# Side-chain replacements in a minibinder against a Polarella glacialis TIR domain-containing protein

The starting design is a 94-residue minibinder that lays two helices across a TIR domain-containing protein from Polarella glacialis. The target sequence may represent a single domain of that protein.

Target: MASAKIREAKLAAREDNPERRLRRSVSLSAGLPPGKKYHYFLSHKKEHSILGRQPESLAMAIHDSQMLAGFAGFFDVDDLKKITPEQLAADVRKSCAMVVVLHDETCVSSWCRFEWKEAELAGIPVLCIVDAHHVSRTKVLEQVKKCSSHLMVHQWVSYIDSYRHDASIQITDWLHEHATQN

Starting design: SIIKEEIRALNKFLDKFLDVSNKILFKLSDIIDELDDREDEYRDRDRDRYRRARRYRKKYERIGRFLYNIVQVFDKIYIKLEVILLKLEELEKQ

In silico complex, binder last:
């Protein structure tokens, strides 16, 4: 029990640089452009995949890390309330950017495809995150080519749990470039 | 066209490189976790083994971060080339 707490603290210290994180938080504007409510809209599958709950867990980890970095993000949890398609589309339009979490079954979600289409129509920048730790990158790309090929033109980041700090920095840098005032 | 075939050949290579590189990253992750366990075991019992395990863990972490960042760059190139192939195929169907 004490060893597990020490290990968790060691991992946090090795993978989290407080001075670096603090500098990024202080340098980022908390303000949003007129008409925007969120820096990013987090698009993810809420239901279990065949491989378990990895898509929602990854989305939550990304959301938590980027909120700590100072961004305001939209993260819809299943149990809050029902959202109409019109409200969801409005939330996408009120976002500066979209971050899409891709897993082995994300392309079959009609809600995810609706969100991606609304981002395309709104002309906001999109970042794709592939859960490369739990799914085949190649199979995810093949599914996207079939179902939502418009995502192919955007930047993709492979997320591997052991390198989550490096992935989080790449996401933070992307959001700084595309979702804030320069 | 010759350009399409060259792009396909490059992307087959990149796909294999990315698959192998991801497997290497997973093996490095396992090594790093093992060394972290050894550091916990040695921390208050064997200072020399603790320092050695910590030194190797940090070395493997640097290698892993370097490879991970290279993989991200090549994954971006791979996807851009796939988009070019899709556009070339669409033009040929006209």
């Amino acid at each position: 029990m004490a060893s597990a707490k020490i290990r968790e603290a060691k991992l946090a210290a090795r993978e989290d640089n407080p001075e670096r994180r603090l500098r990024r938080s202080v340098s980022l504007s908390a303000g949003l452009p007129p008409g925007k409510k969120y820096h990013y809209f987090l698009s993810h599958k809420k239901e279990h995949s065949i491989l378990g709950r990895q898509p929602e867990s990854l989305a939550m980890a990304i959301h938590d890390s980027q909120m700590l970095a100072g961004f305001a993000g939209f993260f819809d949890v299943d149990d809050l309330k029902k959202i109409t398609p019109e409200q969801l589309a409005a939330d996408v339009r009120k976002s500066c950017a979209m971050v899409v979490v891709l897993h082995d079954e994300t392309c079959v979600s009609s809600w995810c495809r609706f969100e991606w289409k609304e981002a395309e129509l709104a002309g906001i920048p999109v970042l794709c995150i592939v859960d490369a730790h739990h799914v085949s990158r190649t199979k995810v790309l093949e599914q996207v080519k079939k179902c939502s090929s418009h995502l192919m033109v955007h930047q993709w980041v492979s997320y591997i749990d052991s390198y989550r700090h490096d992935a989080s920095i790449q996401i933070t840098d992307w959001l700084h470039e595309h979702a804030t005032q320069n | 066209s010759i350009i399409k075939e060259e792009i396909r050949a490059l992307n087959k290579f990149l796909d294999k490189f990315l698959d192998v590189s991801n497997k290497i990253l997973f093996k490095l992750s396992d090594i790093i976790d093992e060394l972290d366990d050894r550091e916990d075991e040695y921390r208050d019992r064997d200072r020399d083994r603790y320092r050695r395990a910590r030194r190797y863990r940090k070395k493997y972490e640097r290698i892993g971060r370097f490879l991970y960042n290279i993989v991200q760059v090549f994954d971006k190139i791979y996807i851009k080339l796939e988009v070019i192939l899709l556009k070339l195929e669409e033009l040929e169907k006209q």

On binder helix 1, Leu25 and Phe26 meet the target loops carrying His133, Ile160 and Tyr163, while a run of aspartates faces the target's basic Arg7, Lys10 and Arg14. Helix 2 crosses the target strand from Trp156 to Ser158 and continues toward target Leu141, Met152 and Val153.

All structures here are computed rather than measured, as is every judgment that a change strengthens, weakens or maintains binding. Each step is compared with the working design, the best so far, and its replacements are kept only if they improve on it.

## Step 1: D33Y and E61D

With D33Y and E61D, the binder performs on a par with the starting design in silico. Binder Asp33 and Glu61 form salt bridges to target Arg7 and Arg14, respectively, whereas neither new residue finds a lasting partner. These bridges appear dispensable, perhaps because water competes well for such charges.

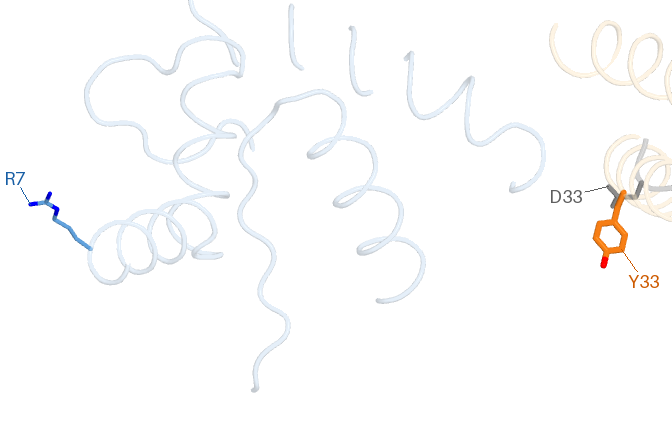
D33Y beside target Arg7, with the old side chain gray, the new one orange and the target residue blue. In every panel, a dashed line is a polar contact in that particular model; the description keeps to bonds found in a majority of the models.

## Step 2: L25Q and D40E

The pair L25Q and D40E is disfavored by the calculation. In the working design, Leu25 rests against target Tyr163 and Asp40 pairs with target Lys10. The variant cannot be placed reliably on the target, so its contacts offer no explanation.

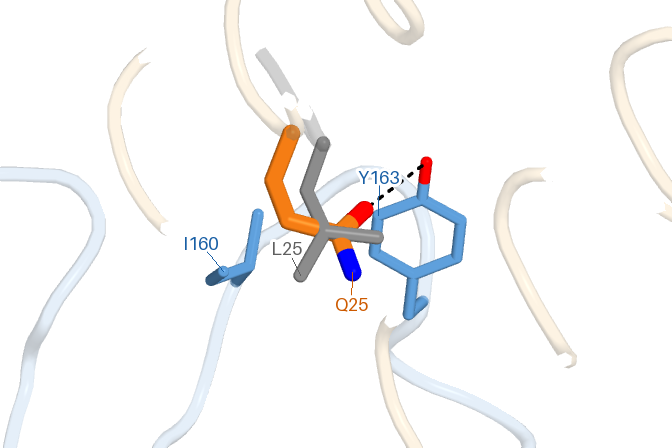
L25Q with target Ile160 and Tyr163.

## Step 3: D40K and E61Q

Introducing D40K and E61Q leaves predicted binding about the same. The salt bridges from these positions to target Lys10 and Arg14 vanish, along with those of binder Asp33 and Asp36. Tolerance even of a charge reversal again suggests that this basic patch contributes little.

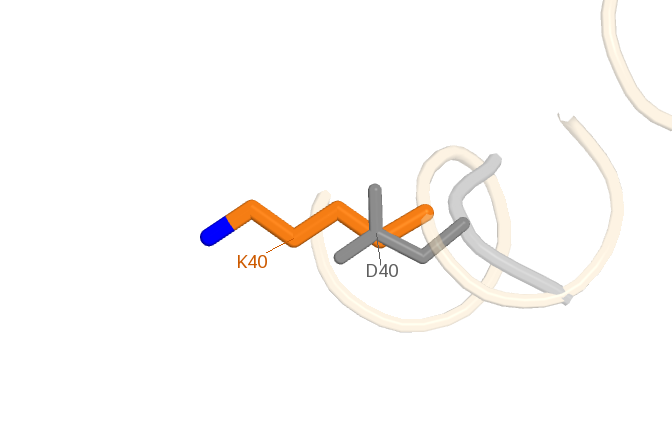
D40K, with the old binder overlaid on the new pose and no target residue near enough to draw.

## Step 4: N22I and V83L

A variant carrying N22I and V83L outperforms the working design in silico. On helix 1, Asn22 only grazes target Ile160, but Ile22 settles against both Ile160 and Arg137. On helix 2, Leu83 keeps valine's partners, target Met152 and Val153. Greater burial of nonpolar surface is a plausible cause, though neither replacement is tested alone. Both are carried forward.

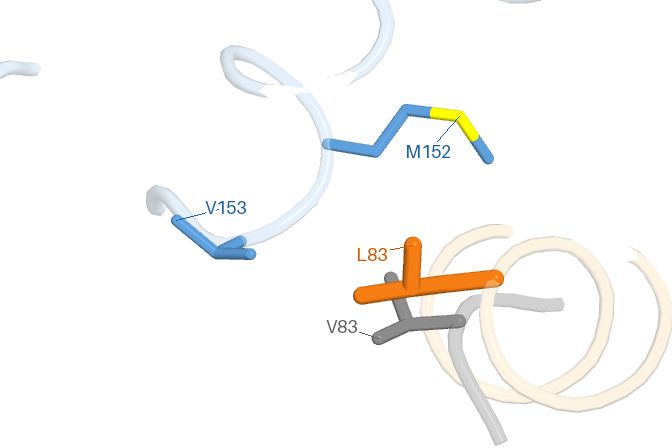
V83L with target Met152 and Val153.

## Step 5: L83M

The single replacement L83M underperforms in silico. Methionine reaches the same target residues, Met152 and Val153, while binder Gln72 loses contact with target Val157. The more flexible chain may cost more to order without gaining a partner. Leu83 stays.

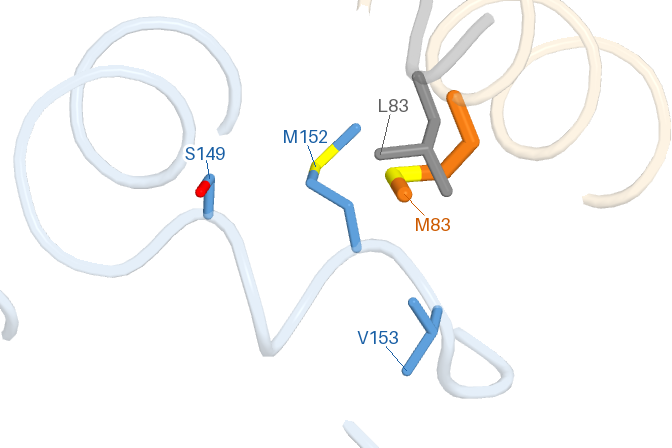
L83M among target Ser149, Met152 and Val153.

## Step 6: F26D and Y78F

Together, F26D and Y78F are favored by the calculation. Where binder Phe26 leans on target His133 and Ile160, Asp26 hydrogen-bonds to His133 and Ser162, suggesting that these loops suit a compact hydrogen-bond acceptor. Binder Phe78 retains target Leu141 and adds Arg137. Elsewhere, binder Asp19 gains a salt bridge to Arg137, and binder Ser29 gives up its bond to Ser162. Both replacements enter the working design.

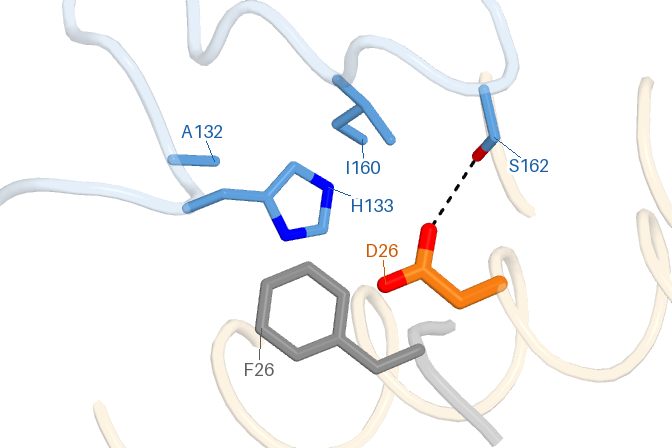
F26D with target Ala132, His133, Ile160 and Ser162.

## Step 7: D36E and E82K

Combining D36E with E82K makes the binder underperform by a wide margin in silico. Glu36 gains a salt bridge to target Lys10. On helix 2, Lys82 exchanges glutamate's bridge to target Lys145 for one to target Glu142. These reasonable-looking pairs do not explain the decline. Placing a positive charge near Lys145 may be costly, but its effect is not isolated.

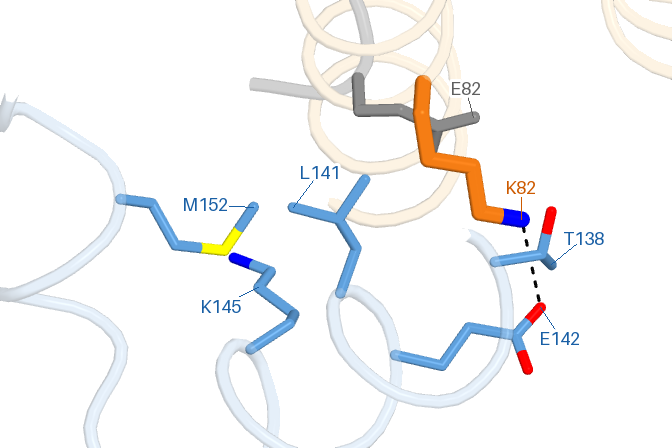
E82K with target Leu141, Glu142 and Lys145.

## Step 8: L25W

The replacement L25W is neutral in the calculation. Tryptophan keeps leucine's contact with target Tyr163 and extends to Ile160. The binder shifts, however, and its Asp19 and Asp26 lose their links to target Arg137 and Ser162, respectively. Gains and losses may cancel, and Leu25 remains.

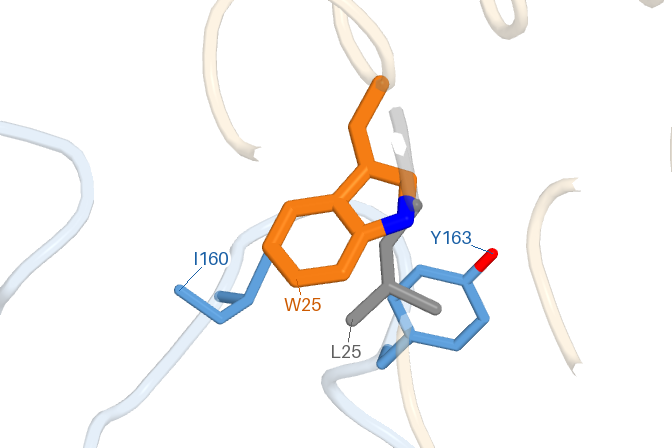
L25W beside target Ile160 and Tyr163.

## Step 9: D30E and Y68W

The combination of D30E and Y68W is strongly disfavored by the calculation. Binder Tyr68 hydrogen-bonds to target Gln170 and the backbone of Ala167. Trp68 still lies against target Ile160 and Tyr163, but bonds to Asp166 instead. Binder position 30 also loses its salt bridge to target Arg7. The indole may be a poor substitute for tyrosine's hydroxyl-bearing ring, although either replacement could be responsible.

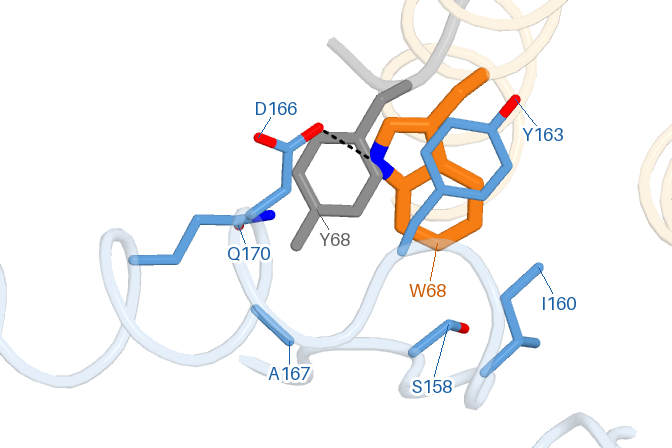
Y68W with target Ile160, Tyr163, Asp166, Ala167 and Gln170.

## Step 10: L25I

With L25I alone, the binder underperforms in silico. Isoleucine touches target Ile160 as well as Tyr163, yet binder Asp15 and Asp19 lose their bridges to target Arg137, and binder Asp26 its bond to target Ser162. Since the larger tryptophan is tolerated, shape seems a likelier cause than size: branching next to the backbone may alter how the helix sits.

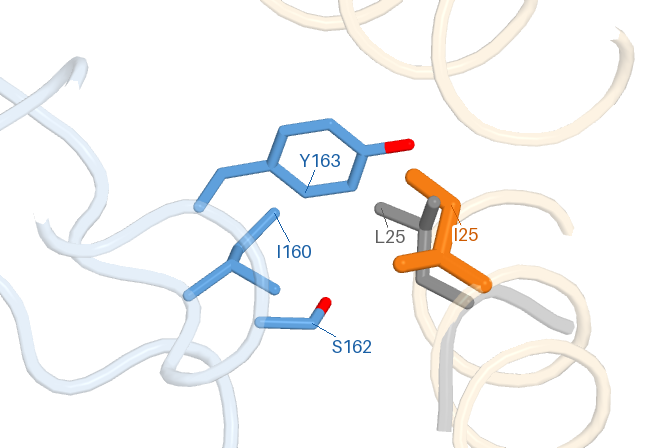
L25I near target Ile160, Ser162 and Tyr163, with the old binder overlaid on the new pose.

## Step 11: D26H and L28V

The replacements D26H and L28V are jointly disfavored by the calculation. Binder His26 rests against target His133 but lacks aspartate's hydrogen bonds to it and to Ser162. Binder position 28 only brushes target Tyr163 with either side chain, which makes the lost hydrogen bonds the more plausible explanation.

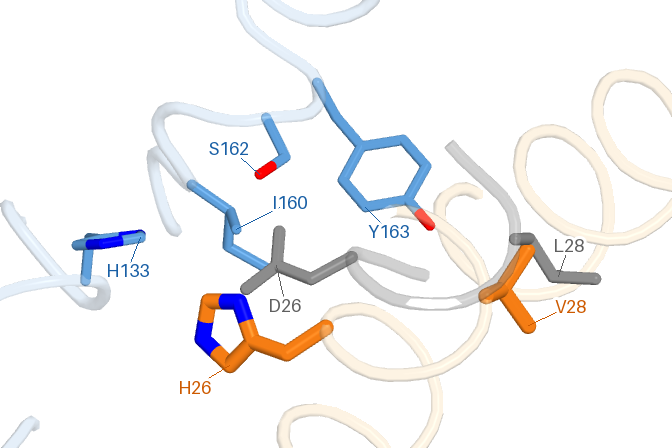
D26H and L28V with target His133, Ile160, Ser162 and Tyr163.

## Step 12: R65P and Q72M

When helix 2 receives R65P and Q72M, the design underperforms in silico. Met72 lies against target Ser158 and Gln170 without glutamine's hydrogen bonds to them. Pro65 makes fuller contact with target Asp166 than arginine does, but proline lacks the backbone NH that a helix uses. Lost polar contacts, helix strain or both could account for the result.

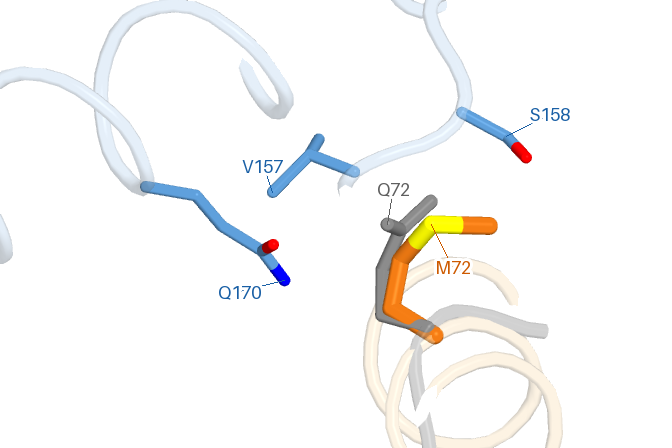
Q72M with target Val157, Ser158 and Gln170.

## Step 13: L25V and D26Y

A binder bearing L25V and D26Y underperforms severely in silico. Val25 adds target Ile160 to the Tyr163 contact, as isoleucine does. Tyr26 bonds to the backbone of target Ala132 and His133 but leaves Ser162, and binder Ile22 parts from Ile160. Branching at position 25 and bulk at position 26 may both contribute.

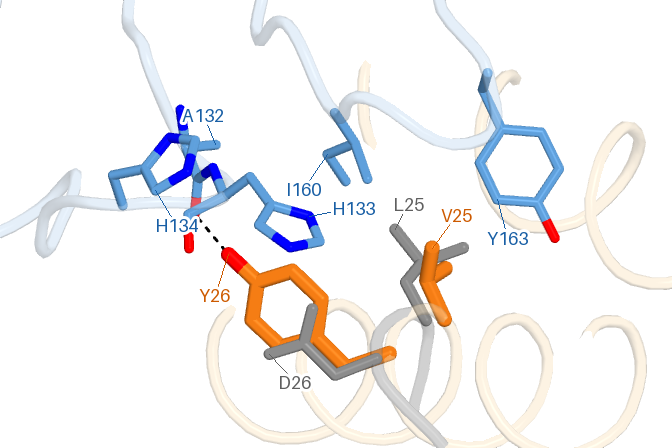
D26Y and L25V near target Ala132, His133, Ile160 and Tyr163, with the old binder overlaid on the new pose.

## Step 14: F78Y

The reversion F78Y makes no appreciable difference in silico. Both rings contact target Arg137 and Leu141, and the restored hydroxyl bonds to target Thr138 without evident benefit. This points to F26D as the main source of the gain in step 6. The working design keeps Phe78.

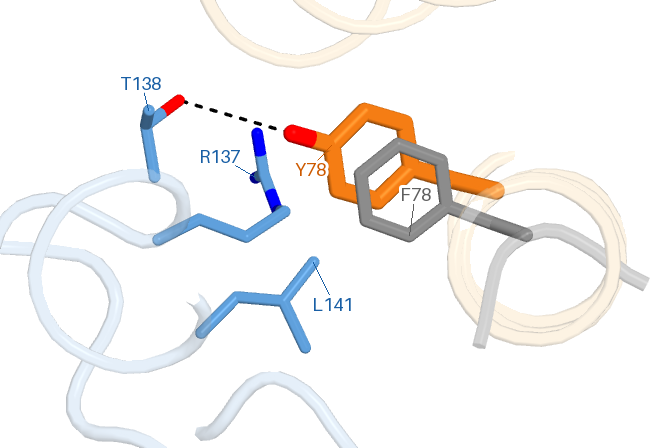
F78Y with target Arg137, Thr138 and Leu141.

## Step 15: D75L

On its own, D75L outperforms the working design in silico. Binder Asp75 forms a salt bridge with target Arg137 and hydrogen-bonds to target Ser158. Leucine trades these for close contact along the target strand at Trp156, Val157 and Ser158. Aspartate's bonds may fail to repay the cost of stripping water from its charge, whereas leucine benefits from burial. The replacement is carried forward.

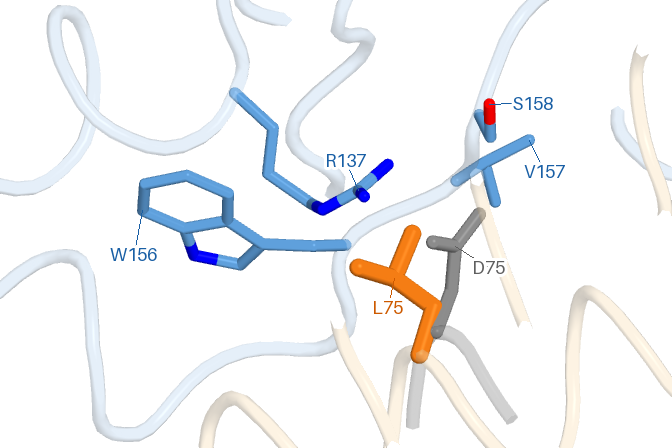
D75L with target Arg137, Trp156, Val157 and Ser158.

## Step 16: V71H

After V71H, predicted binding is essentially unchanged. Binder Val71 sits at the limit of contact with target Ser158 and Ile160, while histidine reaches Ser158 and hydrogen-bonds to it. The new bond may merely replace one to water. Val71 is retained.

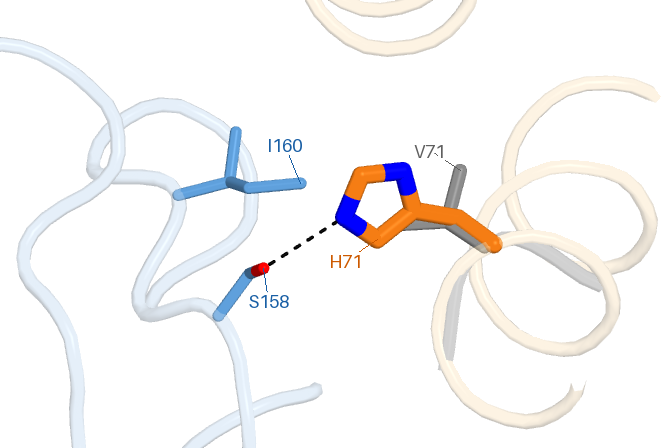
V71H beside target Ser158 and Ile160.

## Step 17: D26Y and S29A

Paired with S29A, D26Y is disfavored by the calculation. Tyr26 keeps a hydrogen bond to target His133 and touches Ile160 and Ser162, but no longer bonds to the serine. Binder position 29 is marginal to the interface in both forms. As in steps 11 and 13, the decline accompanies the loss of aspartate's link to Ser162, though always alongside another replacement.

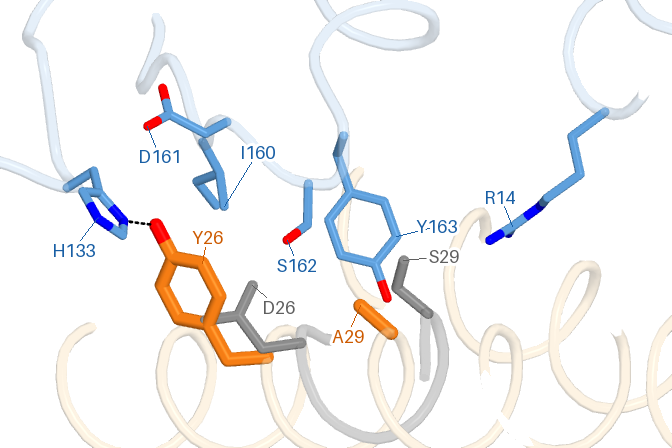
D26Y and S29A with target His133, Ile160, Ser162 and Tyr163.

## Step 18: V71D and Q72L

The variant with V71D and Q72L underperforms in silico. Leu72 contacts target Val157 and Gln170 but cannot reproduce glutamine's hydrogen bond to the Ser158 backbone. Asp71, like valine, only skims target Ile160, and its charge has no target partner. Either feature could be costly, and neither replacement is kept.

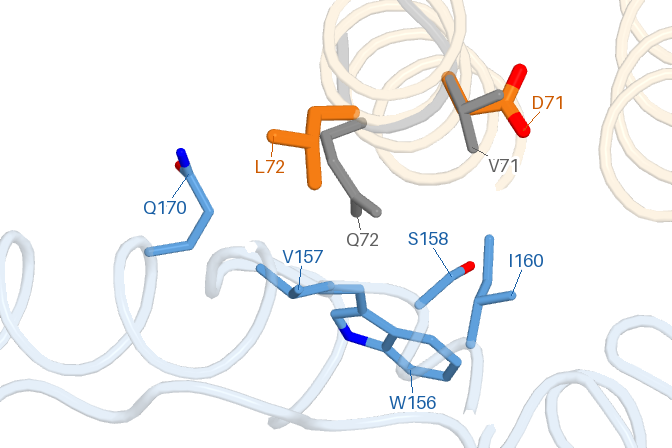
Q72L and V71D with target Val157, Ser158, Ile160 and Gln170.

## The final design

The best design is the one reached in step 15. It carries N22I, F26D, D75L, Y78F and V83L, far outperforms the starting design in silico, and has a confidently predicted interface.

Final design: SIIKEEIRALNKFLDKFLDVSIKILDKLSDIIDELDDREDEYRDRDRDRYRRARRYRKKYERIGRFLYNIVQVFLKIFIKLELILLKLEELEKQ

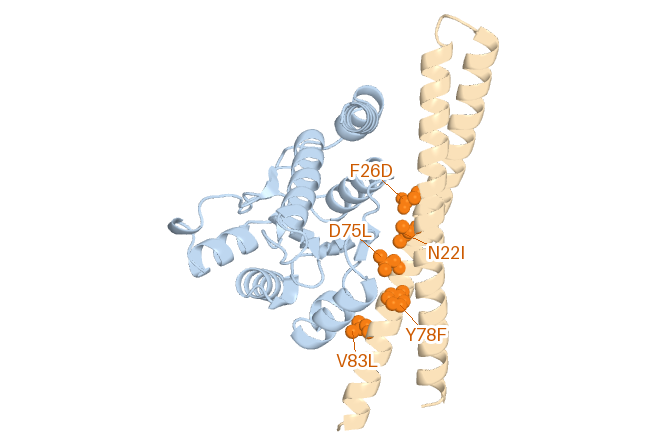
The final complex, with the target pale blue, the binder pale orange and side chains that differ from the start as orange spheres.

## What this target wants from a binder

The predictions favor a nonpolar face spanning both helices. The clearest evidence is for leucine at binder position 75, against the target strand from Trp156 to Ser158. Nearby, binder Ile79 and Leu83 cover the patch around target Met152, and either phenylalanine or tyrosine serves at position 78. On helix 1, Ile22 fits against target Ala132, His133 and Ile160, and Leu25 against target Tyr163.

Within that face, the calculation appears to prefer particular polar groups: binder Asp26 for target His133 and Ser162, binder Tyr68 for target Ala167 and Gln170, and binder Gln72 for the target Ser158 backbone. The best model also pairs binder Asp15 and Asp19 with target Arg137, and binder Glu82 with target Lys145. These preferences are less certain, since they rest on paired replacements or on contacts alone.

The predictions argue against branching next to the backbone at binder position 25 and methionine at 83. More tentatively, they disfavor rings at 26, proline at 65, tryptophan at 68, nonpolar residues at 72 and lysine at 82. Several salt bridges to target Arg7, Lys10 and Arg14 can be lost at little computed cost, and extra hydrogen bonds from binder positions 71 and 78 bring no predicted gain.